# Fitting a nanobody to a Neisseria factor H binding protein-like domain

A surface that mixes oily and polar groups poses an awkward chemical problem. Covering its hydrophobic side chains releases water favorably, but any polar group buried along with them needs a new hydrogen-bond partner. The site studied here is such a surface, formed by strands, a short helix and loops on a factor H binding protein-like C-terminal domain-containing protein from Neisseria weixii. All structures and binding outcomes below are computational predictions, and none has been measured.

Target sequence: MSGSFQYKGVALSSNGQGVFNYHVDFAQKTGSGEITGLKEHGHITLHKAVITDKLDSTLFQGITSKPMAGIEGKATGSNLDCNPVYRLGFFGPKAEEIAGHIEVRNQDPIHKHTYTTHPIGFSGLRQ

Starting nanobody: QVQLVESGGGLVQAGDSLRLSCAASGRTGDHLASGWFRQAPGKERERVASIMWFHGSTDYADSVKGRFTISRDNAKRTLYLQMNTLKPEDTAVYYCAAIDLFLKMYWGQGTQVTVSS

A model of the two together, with the target as the first chain:
């Protein structure tokens, strides 16, 4: 398959909702994107990463089927300590939807060496 | 907090149809996906069907493809499993499940489906 597609949708954290945008180039087998509008994180960059067929089947704790392909890459942004990894899978027979998450870890400003964690979940539909 | 309650189970004969319902209470607007699982006595729980909330993409276990249909009614906050052409091997406790965008998993208490020959 050749060509590239934009996926758009929502991202959610414990404190609010943002906008998810992701670009996939099937010719180069890469994807990249961003999450905006989350109050505590500002602009999140989902850095370019390669499409893989080795994504863990437990992406959503087994409630969905194993995606046919997926992407694992780095995320950066405000209050994203520890360079968290984002993971997403392609769902539907024509990859009509992508969904995934980031596990965000921030160092506790009072109790150094302790981290708070929270997920950011996201989903997008092919445009 | 989200609570899931299944209904519609029962005793039926092979070849019959049955429709399961799963009512959600509490906040459900941040669900990512929902599904039906089943567990027969002495066996591991297995996924039967799933649906992605935003796009509505569905997936089915091979053993139920063409016989079972998952669907949802967002206005009633209800998930359905239409089970047609039931077989004795479909006998199990059926569980409704959902995962939200915060990766929290919710399970119902289950409803028994028994299919006699």
């Amino acid at each position: 398959m050749s060509g590239s597609f934009q996926y758009k949708g929502v991202a959610l954290s414990s404190n609010g909702q943002g906008v998810f945008n992701y670009h996939v180039d099937f010719a180069q087998k890469t994807g990249s994107g961003e999450i905006t509008g989350l109050k505590e994180h500002g602009h999140i960059t989902l850095h370019k990463a390669v499409i893989t067929d080795k994504l863990d089947s437990t992406l959503f704790q087994g409630i969905t089927s194993k995606p046919m392909a997926g992407i694992e890459g780095k995320a950066t942004g405000s209050n994203l300590d520890c360079n968290p990894v984002y993971r997403l899978g392609f769902f539907g027979p024509k990859a009509e939807e992508i969904a995934g998450h980031i596990e965000v870890r921030n160092q506790d400003p009072i109790h150094k060496h302790t981290y708070t964690t929270h997920p950011i979940g996201f989903s997008g539909l092919r445009q | 907090q989200v609570q899931l309650v299944e209904s519609g189970g029962g005793l039926v004969q092979a070849g019959d149809s049955l429709r399961l319902s799963c009512a959600a209470s509490g906040r459900t607007g941040d669900h990512l996906a929902s599904g039906w699982f089943r567990q027969a006595p002495g066996k591991e729980r297995e996924r039967v069907a799933s649906i992605m909330w935003f796009h509505g993409s569905t997936d089915y276990a091979d053993s139920v493809k063409g016989r079972f249909t998952i669907s949802r009614d967002n206005a009633k906050r209800t998930l359905y499993l239409q089970m047609n052409t039931l077989k004795p091997e479909d006998t199990a406790v059926y569980y409704c499940a959902a995962i939200d965008l915060f990766l929290k998993m919710y399970w119902g208490q289950g409803t028994q489906v028994t299919v006699s020959s």

Numbering runs sequentially along each chain rather than following an antibody scheme. Target residues are labeled as such; all others belong to the nanobody.

In the starting model, CDR3 spreads from target Leu12 and Phe122 across to target Phe60 and Ile63. CDR2 covers target Phe91 and Glu97, Leu32 of CDR1 rests on target Phe60 and Ala99, and framework residues Phe37 and Arg47 meet the loop carrying target Ile63. Each step mutates the best design so far, called the incumbent, and is compared with it.

## CDR2 and CDR3 across the strands

Step 1 combines Leu32 to Tyr, Gly35 to Asp, Met52 to Phe and His55 to Leu. Predicted affinity is far lower, and the starting design stays. The variant has no reliable pose, so its contacts are unknown. In the incumbent, Gly35 lies at the edge of target Ile63 and His55 lies against target Glu96 and Glu97. A charge beside an oily residue and an oily residue beside acids are both plausible liabilities.

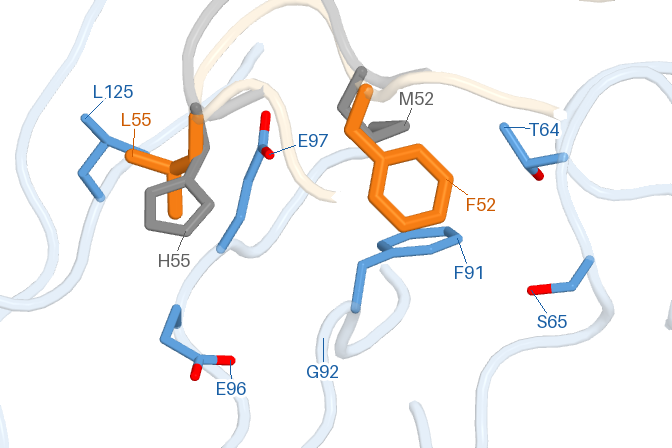
Met52 to Phe and His55 to Leu, laid onto the starting pose near target Phe91, Glu96 and Glu97, with old side chains gray, new ones orange and target residues blue. The close-ups each come from a single predicted structure, whose polar contacts are dashed; the text goes by what most predictions agree on, which may be fewer bonds.

Step 2 makes Phe54 to Leu, His55 to Ser, Leu103 to Phe and Met105 to Lys. Predicted affinity is higher, and this becomes the incumbent. Leu54 gives up target Val10, keeps target Ser123 and adds target Glu97, Gly124 and Leu125. Where histidine only packed, Ser55 hydrogen-bonds to target Glu97 through both backbone and side chain, a natural pairing of donors with a carboxylate.

In CDR3, Phe103 keeps target Phe60 and His101 and adds target Gly100, while losing target Pro119 and a backbone hydrogen bond to target Gln61. Lys105 leans on target Ile63 as methionine did. The new bonds at position 55 may help, but the mutations share the credit.

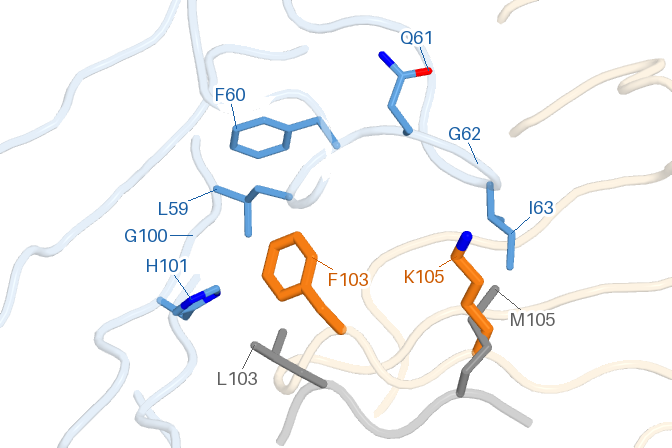
Leu103 to Phe and Met105 to Lys, with target Phe60, Ile63, Gly100 and His101.

Step 3 tries Leu54 to Glu, Leu101 to Met and Phe102 to Met. Predicted affinity is essentially unchanged, so the incumbent holds. Glu54 only grazes target Glu97 and Leu125, where leucine had packed closely. Met101 retains target Leu12 and Phe122 and extends to target Val10 and Ser123, while Met102 keeps phenylalanine's contacts with target Leu12 and Ser13. Gains and losses may cancel, and flexible hydrophobic chains seem acceptable on this patch.

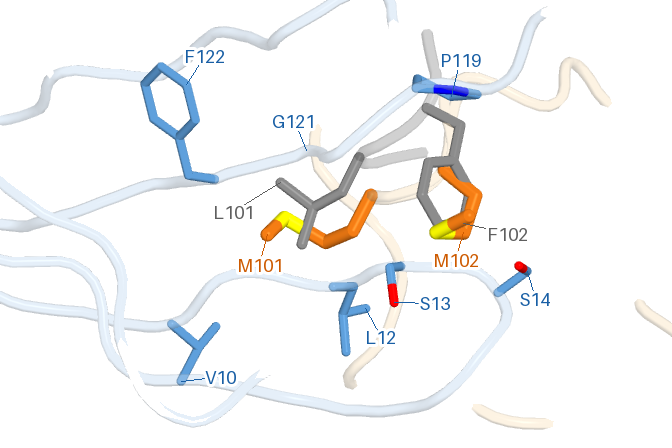
Leu101 to Met and Phe102 to Met, near target Val10, Leu12, Ser13 and Phe122.

Step 4 introduces Asp30 to Tyr, Ala33 to Gly, Ser50 to Thr and Phe103 to Gly. The incumbent stays, since predicted affinity is about level. Gly103 loses the ring's contacts with target Phe60, Gly100 and His101, and Gly33 makes no lasting contact. However, the pose shifts: Tyr30 reaches target Val10, Thr50 hydrogen-bonds to the backbone of target Ile63, and Arg47 bonds to target Ser65. Phe37 and Lys105 leave target Ile63 as Arg47 and Thr50 settle on it. This rearrangement may compensate for the missing ring.

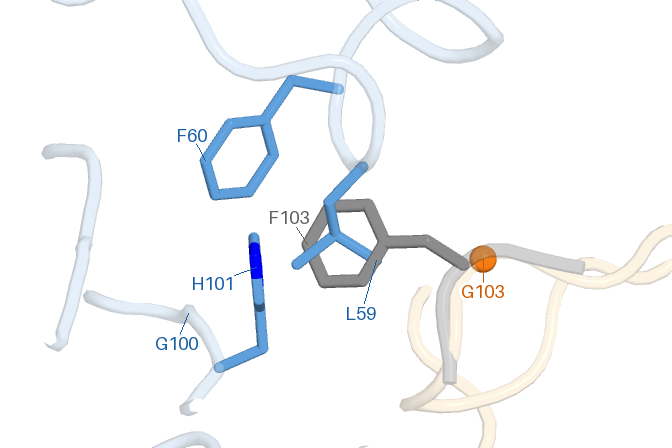
Phe103 to Gly, with target Leu59, Phe60, Gly100 and His101.

## CDR1 and the hydrophobic patch under CDR3

Step 5 brings together Leu32 to Tyr, Ser50 to Asp, Ala97 to Arg and Leu101 to Val. Predicted affinity is much lower, with no dependable pose, and the variant is dropped. In the incumbent, Leu32 only skims target Ala99, Ser50 and Ala97 border target Ile63, and Leu101 covers target Leu12 and Phe122. New charges beside the isoleucine, or a shorter chain on the hydrophobic patch, could be responsible.

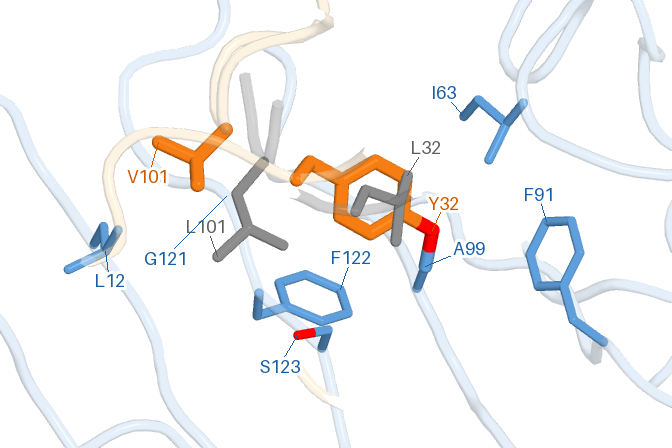
Leu32 to Tyr and Leu101 to Val, near target Leu12, Phe91, Ala99 and Phe122.

Step 6 tests Leu32 to Gly, Asp59 to Pro and Leu101 to Asp. Here too predicted affinity is far lower, and the incumbent remains. Without a credible pose, explanations are guesses. Aspartate would bring a charge onto target Leu12 and Phe122, proline could distort the backbone beside target Ser65, and glycine leaves no side chain near target Ala99.

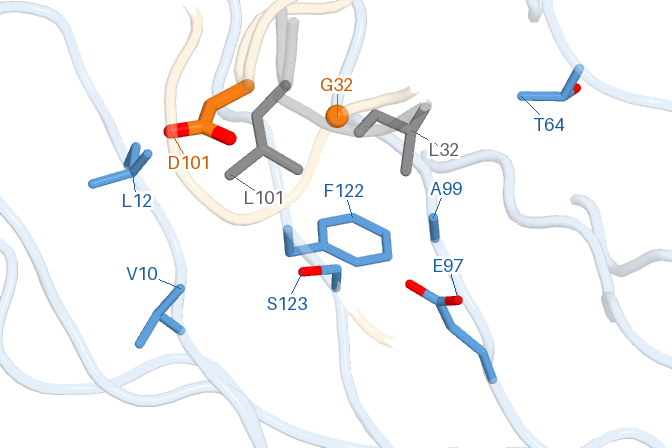
Leu101 to Asp and Leu32 to Gly, with target Leu12, Ala99 and Phe122.

## CDR2 around target Glu97

Step 7 makes Ser34 to Ile, Met52 to Lys, Ser55 to Met and Ala98 to Tyr. The variant has lower predicted affinity and is set aside. Lys52 touches target Thr64, Phe91 and Glu97 just as methionine did, without forming a salt bridge. Met55 exchanges the hydrogen bonds to target Glu97 for packing on target Gly9, Ser123 and Leu125, and Leu54 loses much of its footing. Ile34 and Tyr98 remain at the margin of target Ile63. Ser50 gains a bond to that residue's backbone, apparently too little to compensate.

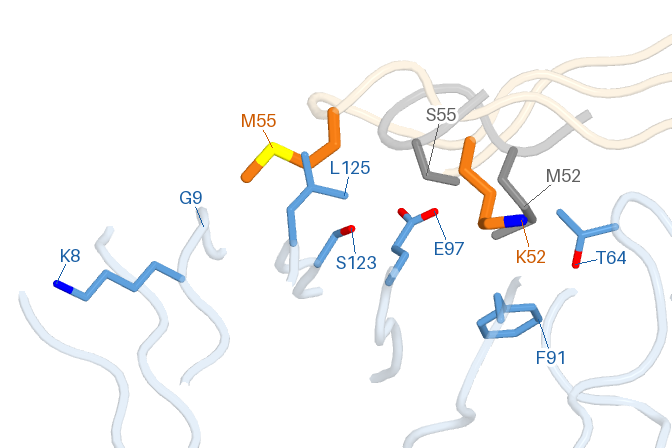
Met52 to Lys and Ser55 to Met, near target Phe91, Glu97, Ser123 and Leu125.

Step 8 is a single mutation, Ser55 to Arg. Predicted affinity is lower, so serine stays. Arginine packs against target Glu97 and Leu125 but neither keeps serine's hydrogen bonds nor makes a salt bridge. Leu54 also loses target Glu97, while Phe37 picks up target Gly62. The likely lesson is that an opposite charge nearby cannot replace a well-placed hydrogen bond.

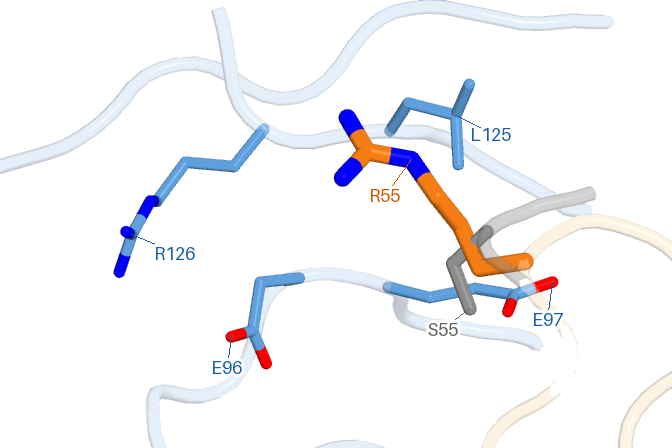
Ser55 to Arg, with target Glu96, Glu97, Leu125 and Arg126.

Step 9 combines Gly35 to Phe, Ser55 to Asp and Phe103 to Val. The result is far lower predicted affinity and no trustworthy pose; the incumbent is kept. Asp55 would face the like charge of target Glu97, and Phe35 may crowd target Ile63. Valine offers less surface to target Phe60 and His101, although the glycine in step 4 cautions against blaming size alone.

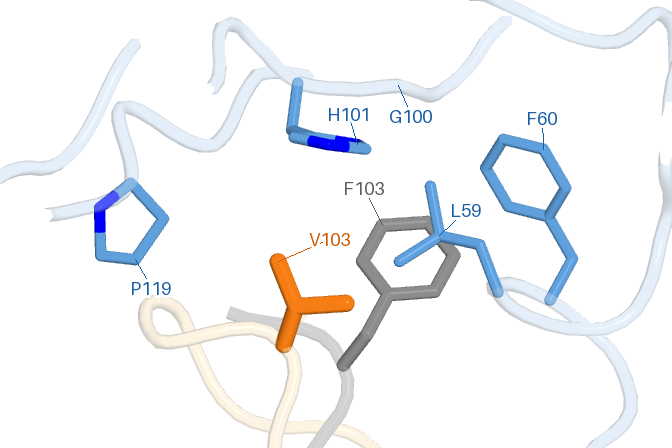
Phe103 to Val, near target Phe60, Gly100, His101 and Pro119.

## The Ile63 loop and the adjoining sheet

Step 10 tries Asp30 to Asn, Ser34 to Tyr and Met52 to Phe. Predicted affinity hardly moves, and nothing is carried forward. Asn30 finds a hydrogen bond to target Gln17, while Tyr34 has no stable contact. Phe52 keeps target Phe91 but trades target Thr64 and Glu97 for target Ile63. Ser50 and Asp59 gain bonds to that loop as Phe37 and Lys105 withdraw. Since Phe52 is tolerated here, it probably does not explain step 1 by itself.

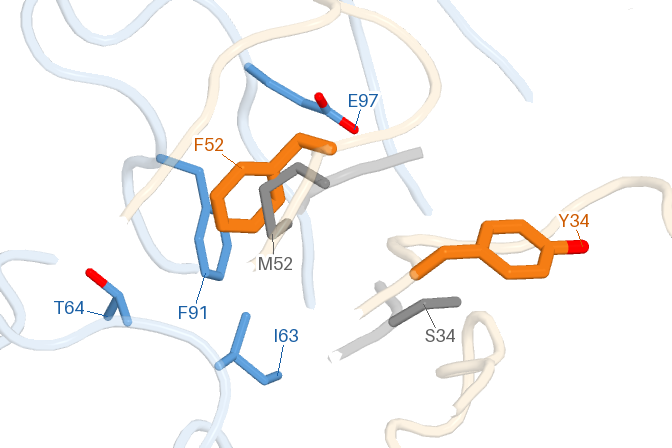
Met52 to Phe and Ser34 to Tyr, with target Ile63, Thr64, Phe91 and Glu97.

Step 11 introduces Met52 to Asn, Ile99 to Glu and Phe103 to Leu. The incumbent survives, as predicted affinity is much lower and the pose is unresolved. Glu99 would put a carboxylate where isoleucine covered target Ile63, and Asn52 would offer target Phe91 less hydrophobic surface. Leu103 is a weaker suspect, because the starting design accommodated it.

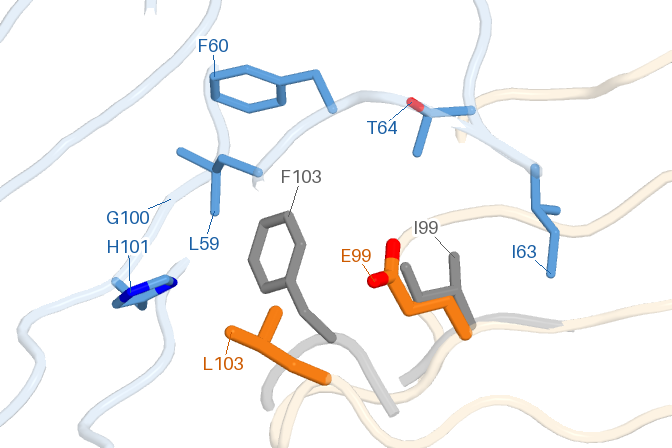
Phe103 to Leu and Ile99 to Glu, laid onto the incumbent's pose near target Phe60, Ile63 and His101.

Step 12 makes Met52 to Leu, Ile99 to Leu and Leu101 to Ala. Predicted affinity is lower, and the set is discarded. Leu52 keeps target Phe91 and Glu97 while swapping target Thr64 for Phe60. Leu99 moves from target Ile63 to target Phe60 and Gln61. Ala101 still touches target Leu12 and gains a backbone hydrogen bond with target Gly121, but no longer reaches target Phe122. That lost hydrophobic cover is a plausible cost.

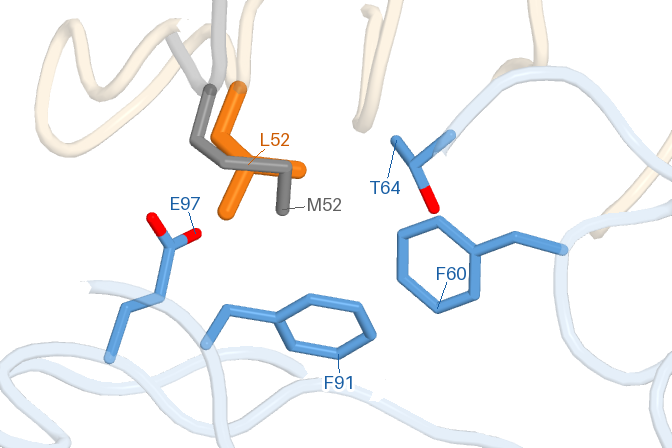
Met52 to Leu, with target Phe60, Thr64, Phe91 and Glu97.

Step 13 tests Ser34 to Ile, Ser50 to Asp and Ser57 to Asp. With predicted affinity lower, the incumbent is retained. Ile34 barely reaches target Ile63, like the serine before it, and Asp50 packs on target Thr64 without a hydrogen bond. Position 57, formerly at the fringe of target Gly92 and Pro93, now holds a negative charge close to target Glu96. Repulsion probably contributes.

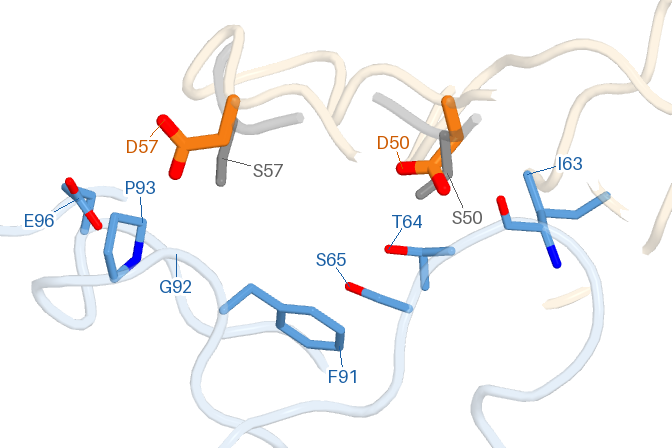
Ser50 to Asp and Ser57 to Asp, near target Ile63, Thr64, Pro93 and Glu96.

## The surface around target Phe91

Step 14 combines Asp30 to Ser, Met52 to Arg and Ile99 to Leu. Predicted affinity is higher, making this the new incumbent. Arg52 preserves methionine's packing on target Phe91 and Glu97, and adds a salt bridge to that glutamate and a hydrogen bond to target Thr64. Its broad guanidinium group can engage several partners, which may explain why it forms a bridge where Lys52 did not.

Ser30 has no persistent contact, and Leu99 only brushes target Ile63. Elsewhere, Ser50 bonds to the backbone of target Ile63, and Phe103 gains target Ala99. Arginine is the likeliest contributor, though it is not tested alone.

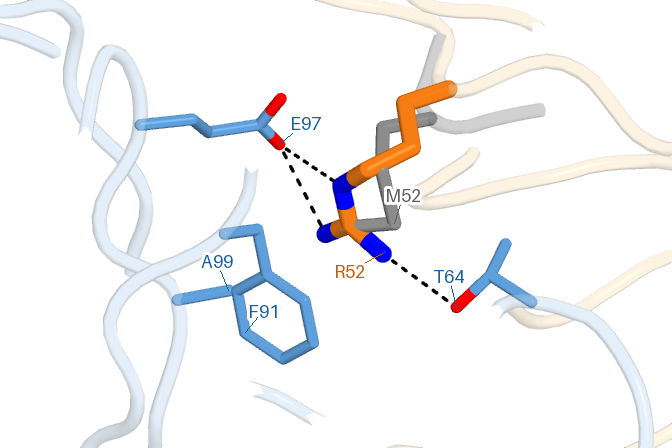
Met52 to Arg, with target Thr64, Phe91, Glu97 and Ala99.

Step 15 changes only Leu32 to Trp. This gives higher predicted affinity, and the variant takes over. Leucine packed on target Ala99 alone; tryptophan also spans target Phe91, Glu97 and Ser123 and hydrogen-bonds to the backbone of target Leu59. Ala33 and Arg52 gain packing on target Thr64, and Phe103 on target Thr58, while Ser50 and Ser55 lose some packing.

The indole seems to suit this spot by pairing a wide hydrophobic face with a hydrogen-bond donor. Tyrosine here came with other mutations in steps 1 and 5, so those results cannot show whether a different ring would serve.

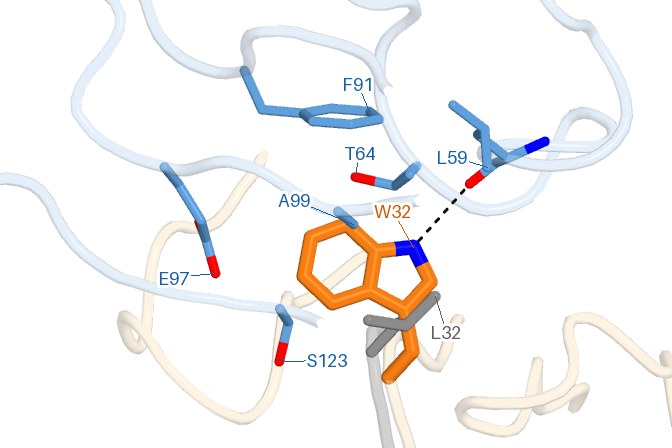
Leu32 to Trp, with target Leu59, Phe91, Glu97, Ala99 and Ser123.

Step 16 makes Ser34 to Asn, Arg52 to Tyr and Asp59 to Pro. Predicted affinity is far lower, and the incumbent stands. Tyr52 packs on the same residues as arginine and hydrogen-bonds to target Ser65, but the salt bridge and the bond to target Thr64 disappear. Pro59 cannot keep aspartate's hydrogen bond to target Ser65, and Asn34 stays peripheral. Trp32 also loses its bond to target Leu59, suggesting that the disruption spreads through the polar network.

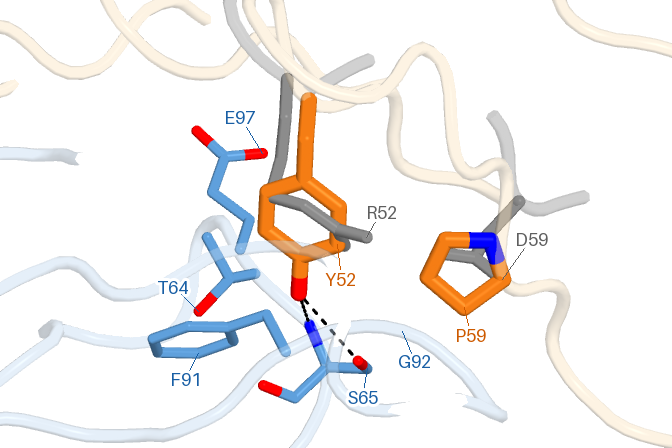
Arg52 to Tyr and Asp59 to Pro, near target Thr64, Ser65, Phe91 and Glu97.

## The tip of CDR3

Step 17 tries Ser55 to Asn, Phe102 to Ser and Phe103 to Leu. The variant is rejected, with much lower predicted affinity. Asn55 preserves a hydrogen bond to target Glu97, so suspicion falls on CDR3. Ser102 abandons target Leu12 and Ser13 and only grazes target Pro119. Leu103 keeps target Leu59 and His101 but loses target Thr58, Ala99 and Gly100, along with the backbone bond to target Gln61. Trp32 loses its hydrogen bond and some of its packing too.

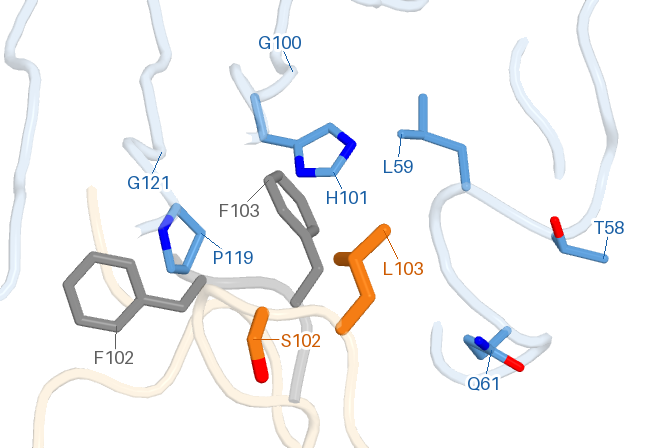
Phe103 to Leu and Phe102 to Ser, with target Thr58, Leu59, His101 and Pro119.

## What the site asks of a binder

The best design comes from step 15 and carries the mutations of steps 2, 14 and 15. Its modeled interface is confident, and its predicted affinity is far higher than that of the starting nanobody.

Final sequence: QVQLVESGGGLVQAGDSLRLSCAASGRTGSHWASGWFRQAPGKERERVASIRWLSGSTDYADSVKGRFTISRDNAKRTLYLQMNTLKPEDTAVYYCAALDLFFKKYWGQGTQVTVSS

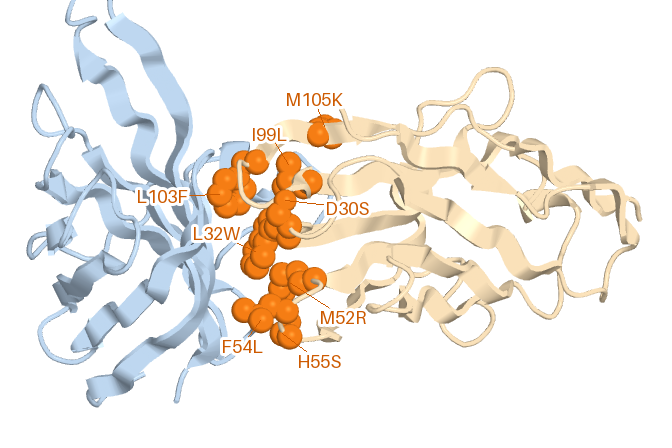
The whole final complex, with the target pale blue, the nanobody pale orange and side chains that differ from the start as orange spheres.

The predictions favor tryptophan at position 32, covering target Phe91 and Ala99 while bonding to the backbone of target Leu59. Around target Glu97, they favor arginine at 52 and a small hydrogen-bond donor, serine, at 55, with Leu54 packed on target Ser123 through Leu125. The preferences for Trp32 over leucine and Ser55 over arginine rest on single mutations; the others are inferred from combinations.

In CDR3, the models favor an aliphatic residue at 99 against target Ile63, substantial hydrophobic side chains at 101 and 102 over target Leu12 and its neighbors, and phenylalanine at 103 beside target His101, although one shifted pose manages without it. Phe37 and Lys105 help cover target Ile63, while Arg47, Ser50 and Asp59 hydrogen-bond to its loop. Position 30 appears permissive.

The predictions argue against acids near target Glu96 and Glu97, charges at 99 or 101, long side chains at 55, proline at 59, replacing Gly35, and shrinking the hydrophobic side chains at 101 and 102. They favor hydrophobic cover in which the accompanying polar groups can actually reach their partners.